# Design review: a nanobody against ribosomal protein uL24

The target was bacterial large ribosomal subunit protein uL24.

Target sequence: MNKIKVKDEVILIAGKDKGSIGTVTKITNNKVVVEGLNIAKKHVKPNPNAGVTGGIIDTEMPVAISNVAIYNAKTKKADRVGMRSDKEGNKERFFKSNGDSIV

Starting nanobody, numbered sequentially along its chain: QVQLQESGGGLVQAGGSLRLSCTASGRLDGIAVMGWFRQAPGKDREFVAAINLRNGKTDNAGSVKGRFTISRDNAKNTVYLQMNSLKPEDTAVYYCAASPSTRLSDEEYYDYWGQGTQVTVSS

Predicted starting complex, target first:
């Protein structure tokens, strides 16, 4: 079961943006893309048929999932994901530090 | 650990322009956003504008949209607020703020605050 999911709020724990907080927009191949973080300049060729203007564009680059942690906005700290069953038997994620559900 | 120093406030006539600067110093690791809030006498502090320091994305409050422009100079750890077409209603103390979060307008995510600079717009 994947513990970090799209739309989770995460904090970067390593790399150039260590300590910054953002929302996960994509997860692939043990990497995550976080909105507004890990920005690199990329030379993109114009493609009018696909609506791509081209030029040097700021691009959100993937970060290894081991370099992010779930962010608990109530405690304002990195946290860990726990798994539990709700009263209906469905699995749910929770913040290990305070037991709040991760939606 | 982050210090913010505002400058550029003052007295200006209605219709005029003013440019605020805010320079950050200290431990800037993890700071993703800088922005401006303001507080007029007798009112709650309100969001004005903010910029993501990584990609330059900005947001402005509706009340200042089209008149105020936020920009950055990352080499100087400085953001600027260009205020055009100033109105008496813009009179307030303007606070620079910094956030580790890429959320631009949420005051709760701003951990560091300057002491503020007075802007007064006379009619």
């Amino acid at each position: 079961m994947n513990k970090i999911k799209v739309k989770d709020e995460v904090i970067l724990i390593a790399g150039k943006d260590k300590g910054s907080i953002g929302t996960v927009t994509k997860i692939t191949n043990n990497k995550v893309v976080v909105e507004g973080l890990n920005i690199a300049k990329k030379h993109v060729k114009p493609n009018p048929n696909a609506g791509v203007t081209g030029g040097i564009i700021d691009t959100e680059m993937p970060v290894a999932i081991s370099n992010v942690a779930i962010y608990n906005a109530k405690t304002k700290k990195a946290d860990r994901v726990g798994m539990r069953s709700d009263k209906e038997g469905n699995k749910e994620r929770f913040f290990k530090s305070n037991g709040d559900s991760i939606v | 650990q982050v210090q913010l120093q505002e400058s550029g406030g003052g007295l200006v006539q209605a219709g005029g322009s003013l440019r605020l600067s805010c320079t950050a110093s200290g431990r800037l690791d993890g700071i993703a956003v800088m922005g401006w809030f303001r507080q007029a006498p007798g009112k709650d502090r309100e969001f004005v504008a903010a910029i993501n320091l990584r990609n330059g994305k900005t947001d402005n409050a509706g009340s200042v949209k089209g008149r105020f422009t936020i920009s950055r100079d990352n080499a100087k750890n400085t953001v600027y607020l260009q205020m055009n077409s100033l109105k008496p209603e813009d009179t307030a103390v303007y606070y620079c703020a910094a956030s580790p979060s890429t959320r631009l307008s949420d005051e709760e995510y701003y951990d560091y605050w300057g002491q503020g600079t007075q802007v007064t717009v006379s009619s």

All structures and effects on binding were predicted by computer, not measured.

## Candidate 1

The substitutions were p.Asn52Tyr in CDR2 and p.Ser101Leu and p.Tyr109Thr in CDR3. Asn52 had hydrogen-bonded to the backbone of target Gly36, while Ser101 and Tyr109 lay against target Ile21 and Glu9, respectively. The candidate was expected to be a much weaker binder, so the starting design remained the reference. No reliable pose emerged; the bulkier residues at 52 and 101 may not have fitted.

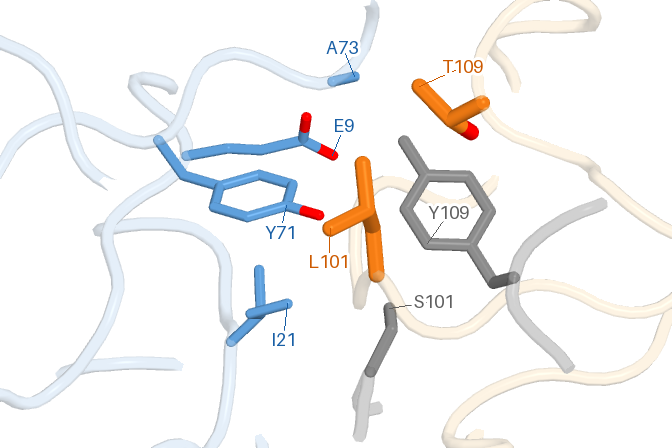
Substitutions p.Ser101Leu and p.Tyr109Thr near target Ile21 and Glu9, with old side chains gray, new ones orange and target residues blue. In every panel, a dashed line is a polar contact in that particular model; only those that persist from model to model count as bonds in the text.

## Candidate 2

This candidate combined p.Ile31Thr, p.Asn55Asp and p.Tyr109Gln. Ile31 in CDR1 had grazed target Ser20, Asn55 in CDR2 had rested on target Ile39, and Tyr109 on target Glu9. Expected to be a stronger binder, it became the reference.

Thr31 and Asp55 kept those contacts, but Asp55 sat near the similarly charged target Glu60, Gln109 only brushed target Tyr71, and binder Lys57 lost its salt bridge to target Glu35. The contacts did not explain the gain.

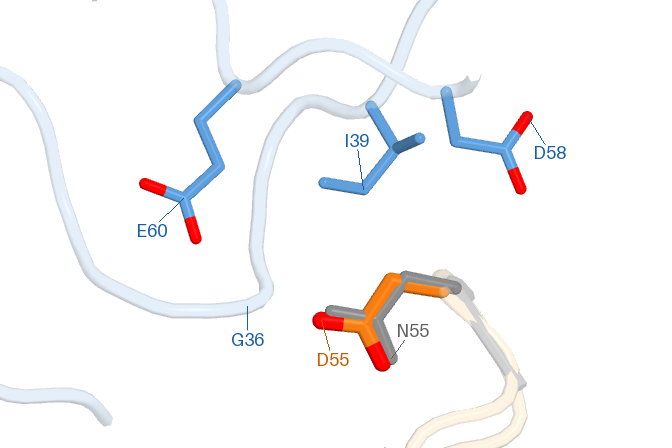
Substitution p.Asn55Asp beside target Ile39, Asp58 and Glu60.

## Candidate 3

Next came p.Gly30Thr, p.Pro100Leu and p.Arg103Tyr. The backbone of Gly30 had hydrogen-bonded to target Lys18 and Ser20, and that of Pro100 to target Ile21; Arg103 had formed a salt bridge with target Glu9. A far weaker binder was predicted, with no dependable pose. Neutral tyrosine could not preserve that charge pair, one possible cause.

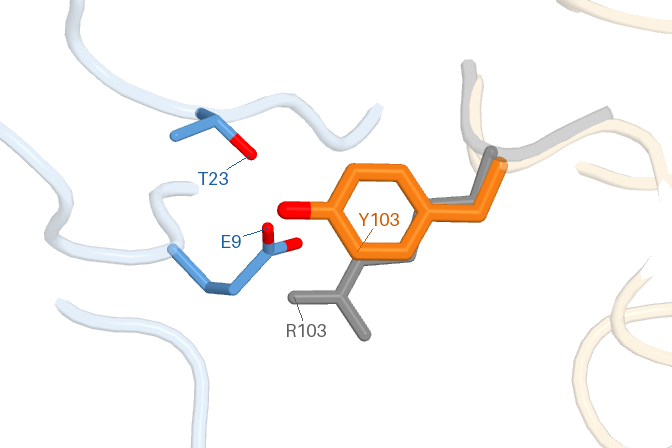
Substitution p.Arg103Tyr laid onto the reference pose, near target Glu9 and Thr23.

## Candidate 4

In CDR2, p.Asn52Lys replaced the hydrogen-bond partner of target Gly36, and p.Asp55Met the acid lying against target Ile39. The result was expected to bind more weakly than the reference.

Lys52 formed a salt bridge with target Glu35, which also gained a hydrogen bond from binder Thr102, and Met55 stayed against Ile39. These contacts perhaps failed to offset the lost bond to Gly36. Binder Glu108 also lost a backbone hydrogen bond to target Lys76.

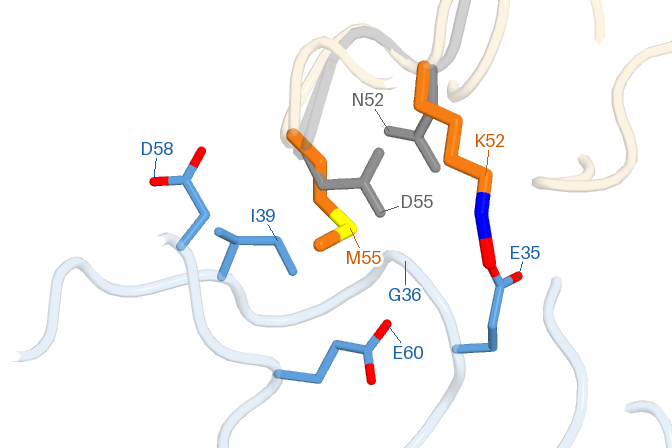
Substitutions p.Asp55Met and p.Asn52Lys with target Glu35, Gly36 and Ile39.

## Candidate 5

Here p.Arg54Lys accompanied p.Pro100Arg. Arg54 had made a salt bridge to target Asp17, a hydrogen bond to target Ser20 and contact with target Ile39. Pro100 had lain against target Ile21, their backbones hydrogen-bonded. A stronger binder was expected, and both substitutions were carried forward.

Lys54 kept the salt bridge, exchanging its other partners for target Leu37. Arg100 preserved the Ile21 contacts and added hydrogen bonds to target Tyr71 and the target Lys76 backbone. Its long side chain, rich in hydrogen-bond donors, plausibly helped, though neither change was tested alone.

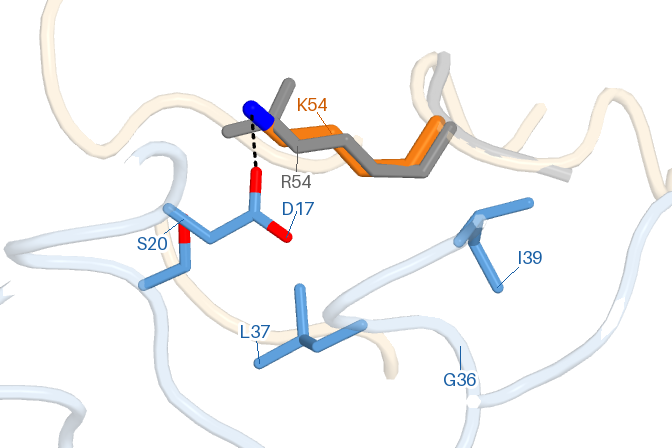
Substitution p.Arg54Lys among target Asp17, Ser20, Leu37 and Ile39.

## Candidate 6

Substitutions p.Asn52Tyr, p.Lys54Asn and p.Asp111Ser replaced the hydrogen-bond partner of target Gly36 and the salt-bridge partners of target Asp17 and Lys76. Predicted binding fell far below that of the reference. The nanobody could not be placed reliably, possibly because two charge pairs were removed at once.

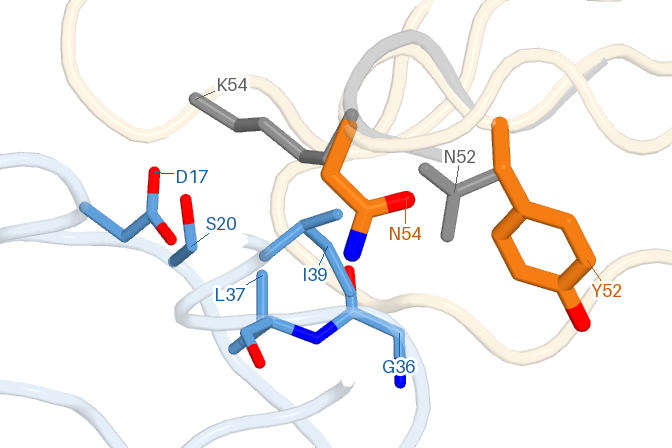
Substitutions p.Lys54Asn and p.Asn52Tyr overlaid on the reference pose, near target Asp17 and Gly36.

## Candidate 7

The changes were p.Lys57Arg, at a residue that grazed target Glu60, and p.Asp111Arg, at the CDR3 acid paired with target Lys76. This candidate was expected to be a much weaker binder. Its pose was uncertain, but turning attraction to Lys76 into repulsion was a likely contributor.

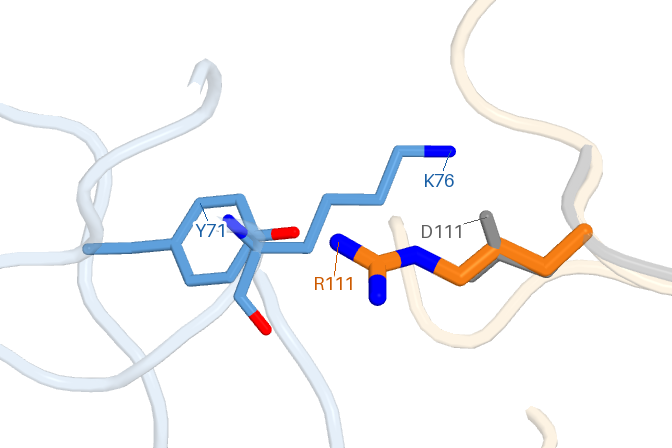
Substitution p.Asp111Arg laid onto the reference pose, with target Tyr71 and Lys76.

## Candidate 8

This candidate carried p.Asp55Arg and p.Arg100Lys. Asp55 had rested on target Ile39 near Glu60, and Arg100 had engaged target Ile21, Tyr71 and Lys76. The prediction was for a weaker binder.

Arg55 gained a salt bridge to target Glu60, while Lys100 retained only the Ile21 contacts. This suggested that arginine's hydrogen bonds mattered at position 100, beyond its positive charge.

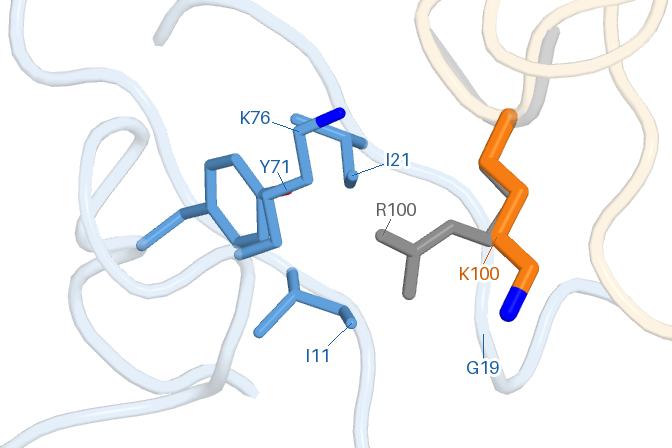
Substitution p.Arg100Lys with target Ile21, Tyr71 and Lys76.

## Candidate 9

Here p.Arg100Lys was paired with p.Asp111Lys. Both old residues had bonded to target Lys76, and Arg100 also to target Ile21 and Tyr71. Binding was expected to be far weaker, and no trustworthy pose was found. The drop exceeded that of candidate 8, which shared Lys100, casting suspicion on the charge reversal at 111.

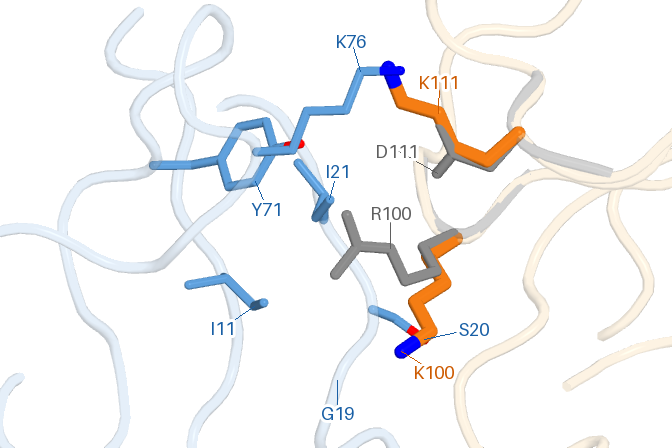
Substitutions p.Arg100Lys and p.Asp111Lys on the reference pose, near target Ile21, Tyr71 and Lys76.

## Candidate 10

Substitutions p.Asp55His and p.Arg103Thr altered the residues that rested on target Ile39 and paired with target Glu9. A weaker binder than the reference was expected. His55 touched target Ile39 and Asp58, and binder Thr102 gained packing against target Glu35, but Thr103 made no lasting contact. Losing the Glu9 salt bridge probably outweighed the added packing.

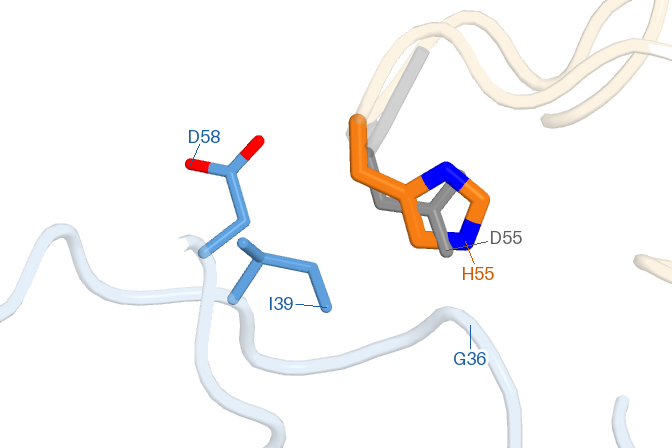
Substitution p.Asp55His beside target Gly36, Ile39 and Asp58.

## Candidate 11

In CDR1, p.Gly30Thr and p.Thr31Val changed two neighbors of target Ser20, while p.Asp111Lys changed the CDR3 partner of target Lys76. The candidate was expected to bind much more weakly. It adopted a different pose in which none of the three residues held a steady contact, possibly reflecting repulsion from Lys76 or lost glycine flexibility.

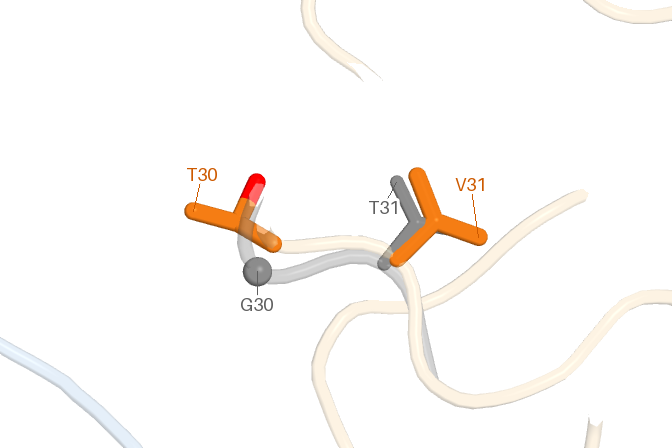
Substitutions p.Gly30Thr and p.Thr31Val, with the reference binder laid onto the new pose.

## Candidate 12

Both p.Asp55Glu and p.Lys57Asp lay near target Glu60, which Lys57 had brushed while Asp55 rested on target Ile39. A much weaker binder was predicted, without a reliable pose. Additional negative charge beside target Asp58 and Glu60 may have been repulsive.

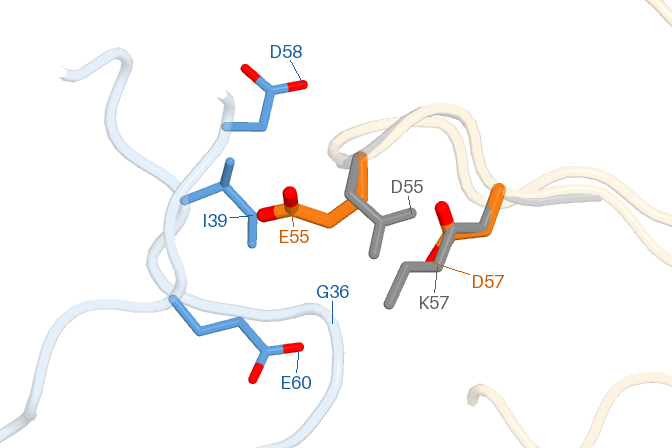
Substitutions p.Asp55Glu and p.Lys57Asp on the reference pose, near target Ile39, Asp58 and Glu60.

## Candidate 13

This candidate combined p.Gly30Asp, p.Asp55His and p.Thr102Asn. Gly30 had bonded to target Ser20 and Asp55 had touched target Ile39. Thr102 had hydrogen-bonded to the backbones of target Ile21 and Glu35 while nestling against target Gly36 and Leu37. Expected binding was far weaker, and the pose was unresolved. Asparagine may have suited threonine's close-fitting site poorly, although the other changes could also have contributed.

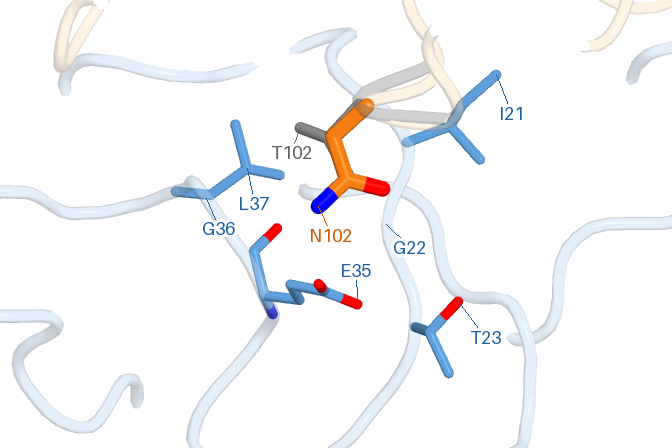
Substitution p.Thr102Asn on the reference pose, among target Ile21, Glu35, Gly36 and Leu37.

## Candidate 14

The substitutions were p.Gly30Gln, p.Ala32Leu and p.Arg100Asn. Gly30 had bonded to target Ser20, which Ala32 grazed, and Arg100 had spanned target Ile21, Tyr71 and Lys76. The result was expected to be a much weaker binder. No pose was dependable; crowding in CDR1 and shortened reach at 100 were both plausible causes.

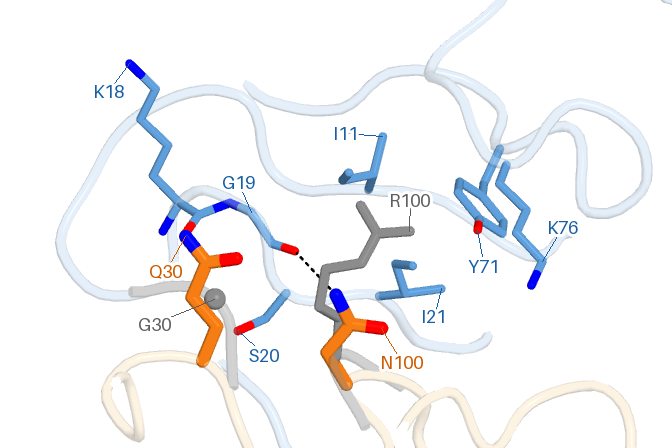
Substitutions p.Arg100Asn and p.Gly30Gln with target Ser20, Ile21, Tyr71 and Lys76.

## Candidate 15

Here p.Val33Ala changed a CDR1 residue with no consistent target contact, and p.Gln109Arg one that only brushed target Glu9. The candidate was expected to be a stronger binder and became the reference.

Arg109 lay against Glu9 and formed a salt bridge with it, while binder Arg103 gained packing there and a hydrogen bond to target Thr23. A second positive charge at this acid was the likeliest explanation, though Ala33, still without steady contact, could have acted indirectly.

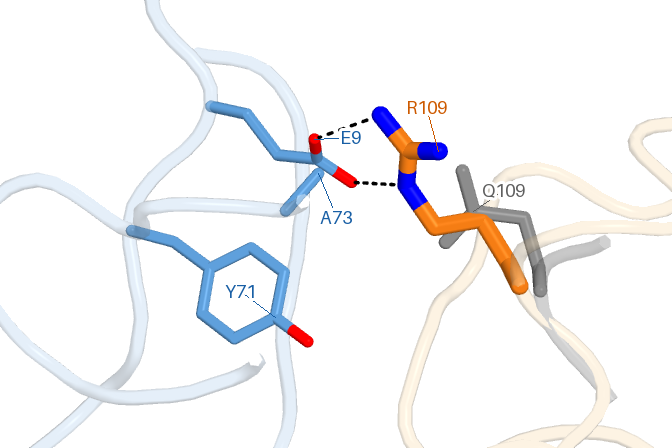
Substitution p.Gln109Arg near target Glu9, Tyr71 and Ala73.

## Candidate 16

Substitutions p.Arg100Ile and p.Ser101Met replaced two residues lying against target Ile21; Arg100 had also bonded to target Tyr71 and Lys76. Against the new reference, a far weaker binder was expected. No reliable pose emerged, perhaps because isoleucine could not supply arginine's side-chain hydrogen bonds or methionine was too bulky.

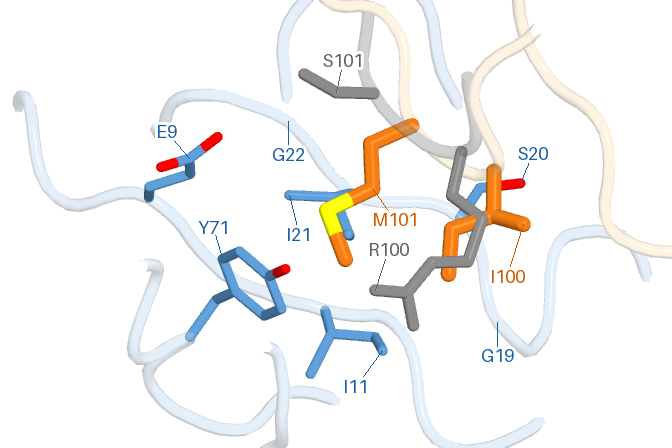
Substitutions p.Arg100Ile and p.Ser101Met on the reference pose, near target Ile21 and Tyr71.

## Overall design and target preferences

Candidate 15 was the best overall, expected to be a much stronger binder than the starting nanobody, with a confidently modelled interface. Its net substitutions were p.Ile31Thr, p.Val33Ala, p.Arg54Lys, p.Asn55Asp, p.Pro100Arg and p.Tyr109Arg.

Final sequence: QVQLQESGGGLVQAGGSLRLSCTASGRLDGTAAMGWFRQAPGKDREFVAAINLKDGKTDNAGSVKGRFTISRDNAKNTVYLQMNSLKPEDTAVYYCAASRSTRLSDEERYDYWGQGTQVTVSS

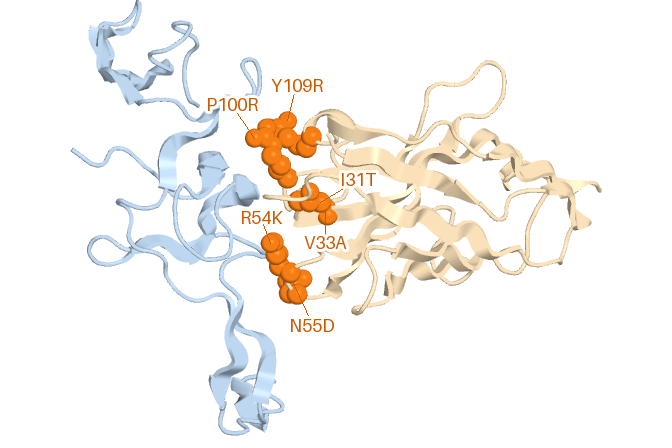
The whole final complex, with the target pale blue, the binder pale orange and side chains that differ from the start as orange spheres.

No substitution was tested alone, so preferences at single positions remained inferences. The predictions favored a CDR3 whose backbone paired with target Ile21 at binder positions 100 and 102, with small Ser101 and Thr102 fitting closely and Arg100 reaching target Tyr71 and Lys76. Around this core they favored complementary charges: binder arginines at 103 and 109 for target Glu9, an acid at 111 for target Lys76, and a basic residue at 54 for target Asp17. Binder Gly30 and Asn52 supplied hydrogen bonds to the target's loops.

Every candidate that replaced binder Gly30, Asn52, Ser101, Thr102, Arg103 or Asp111 was predicted to bind more weakly, as was the one with acids at both 55 and 57. Binder Asp55 persisted despite the nearby target Glu60: the predictions never favored relieving that apparent mismatch at the cost of a hydrogen bond or salt bridge elsewhere.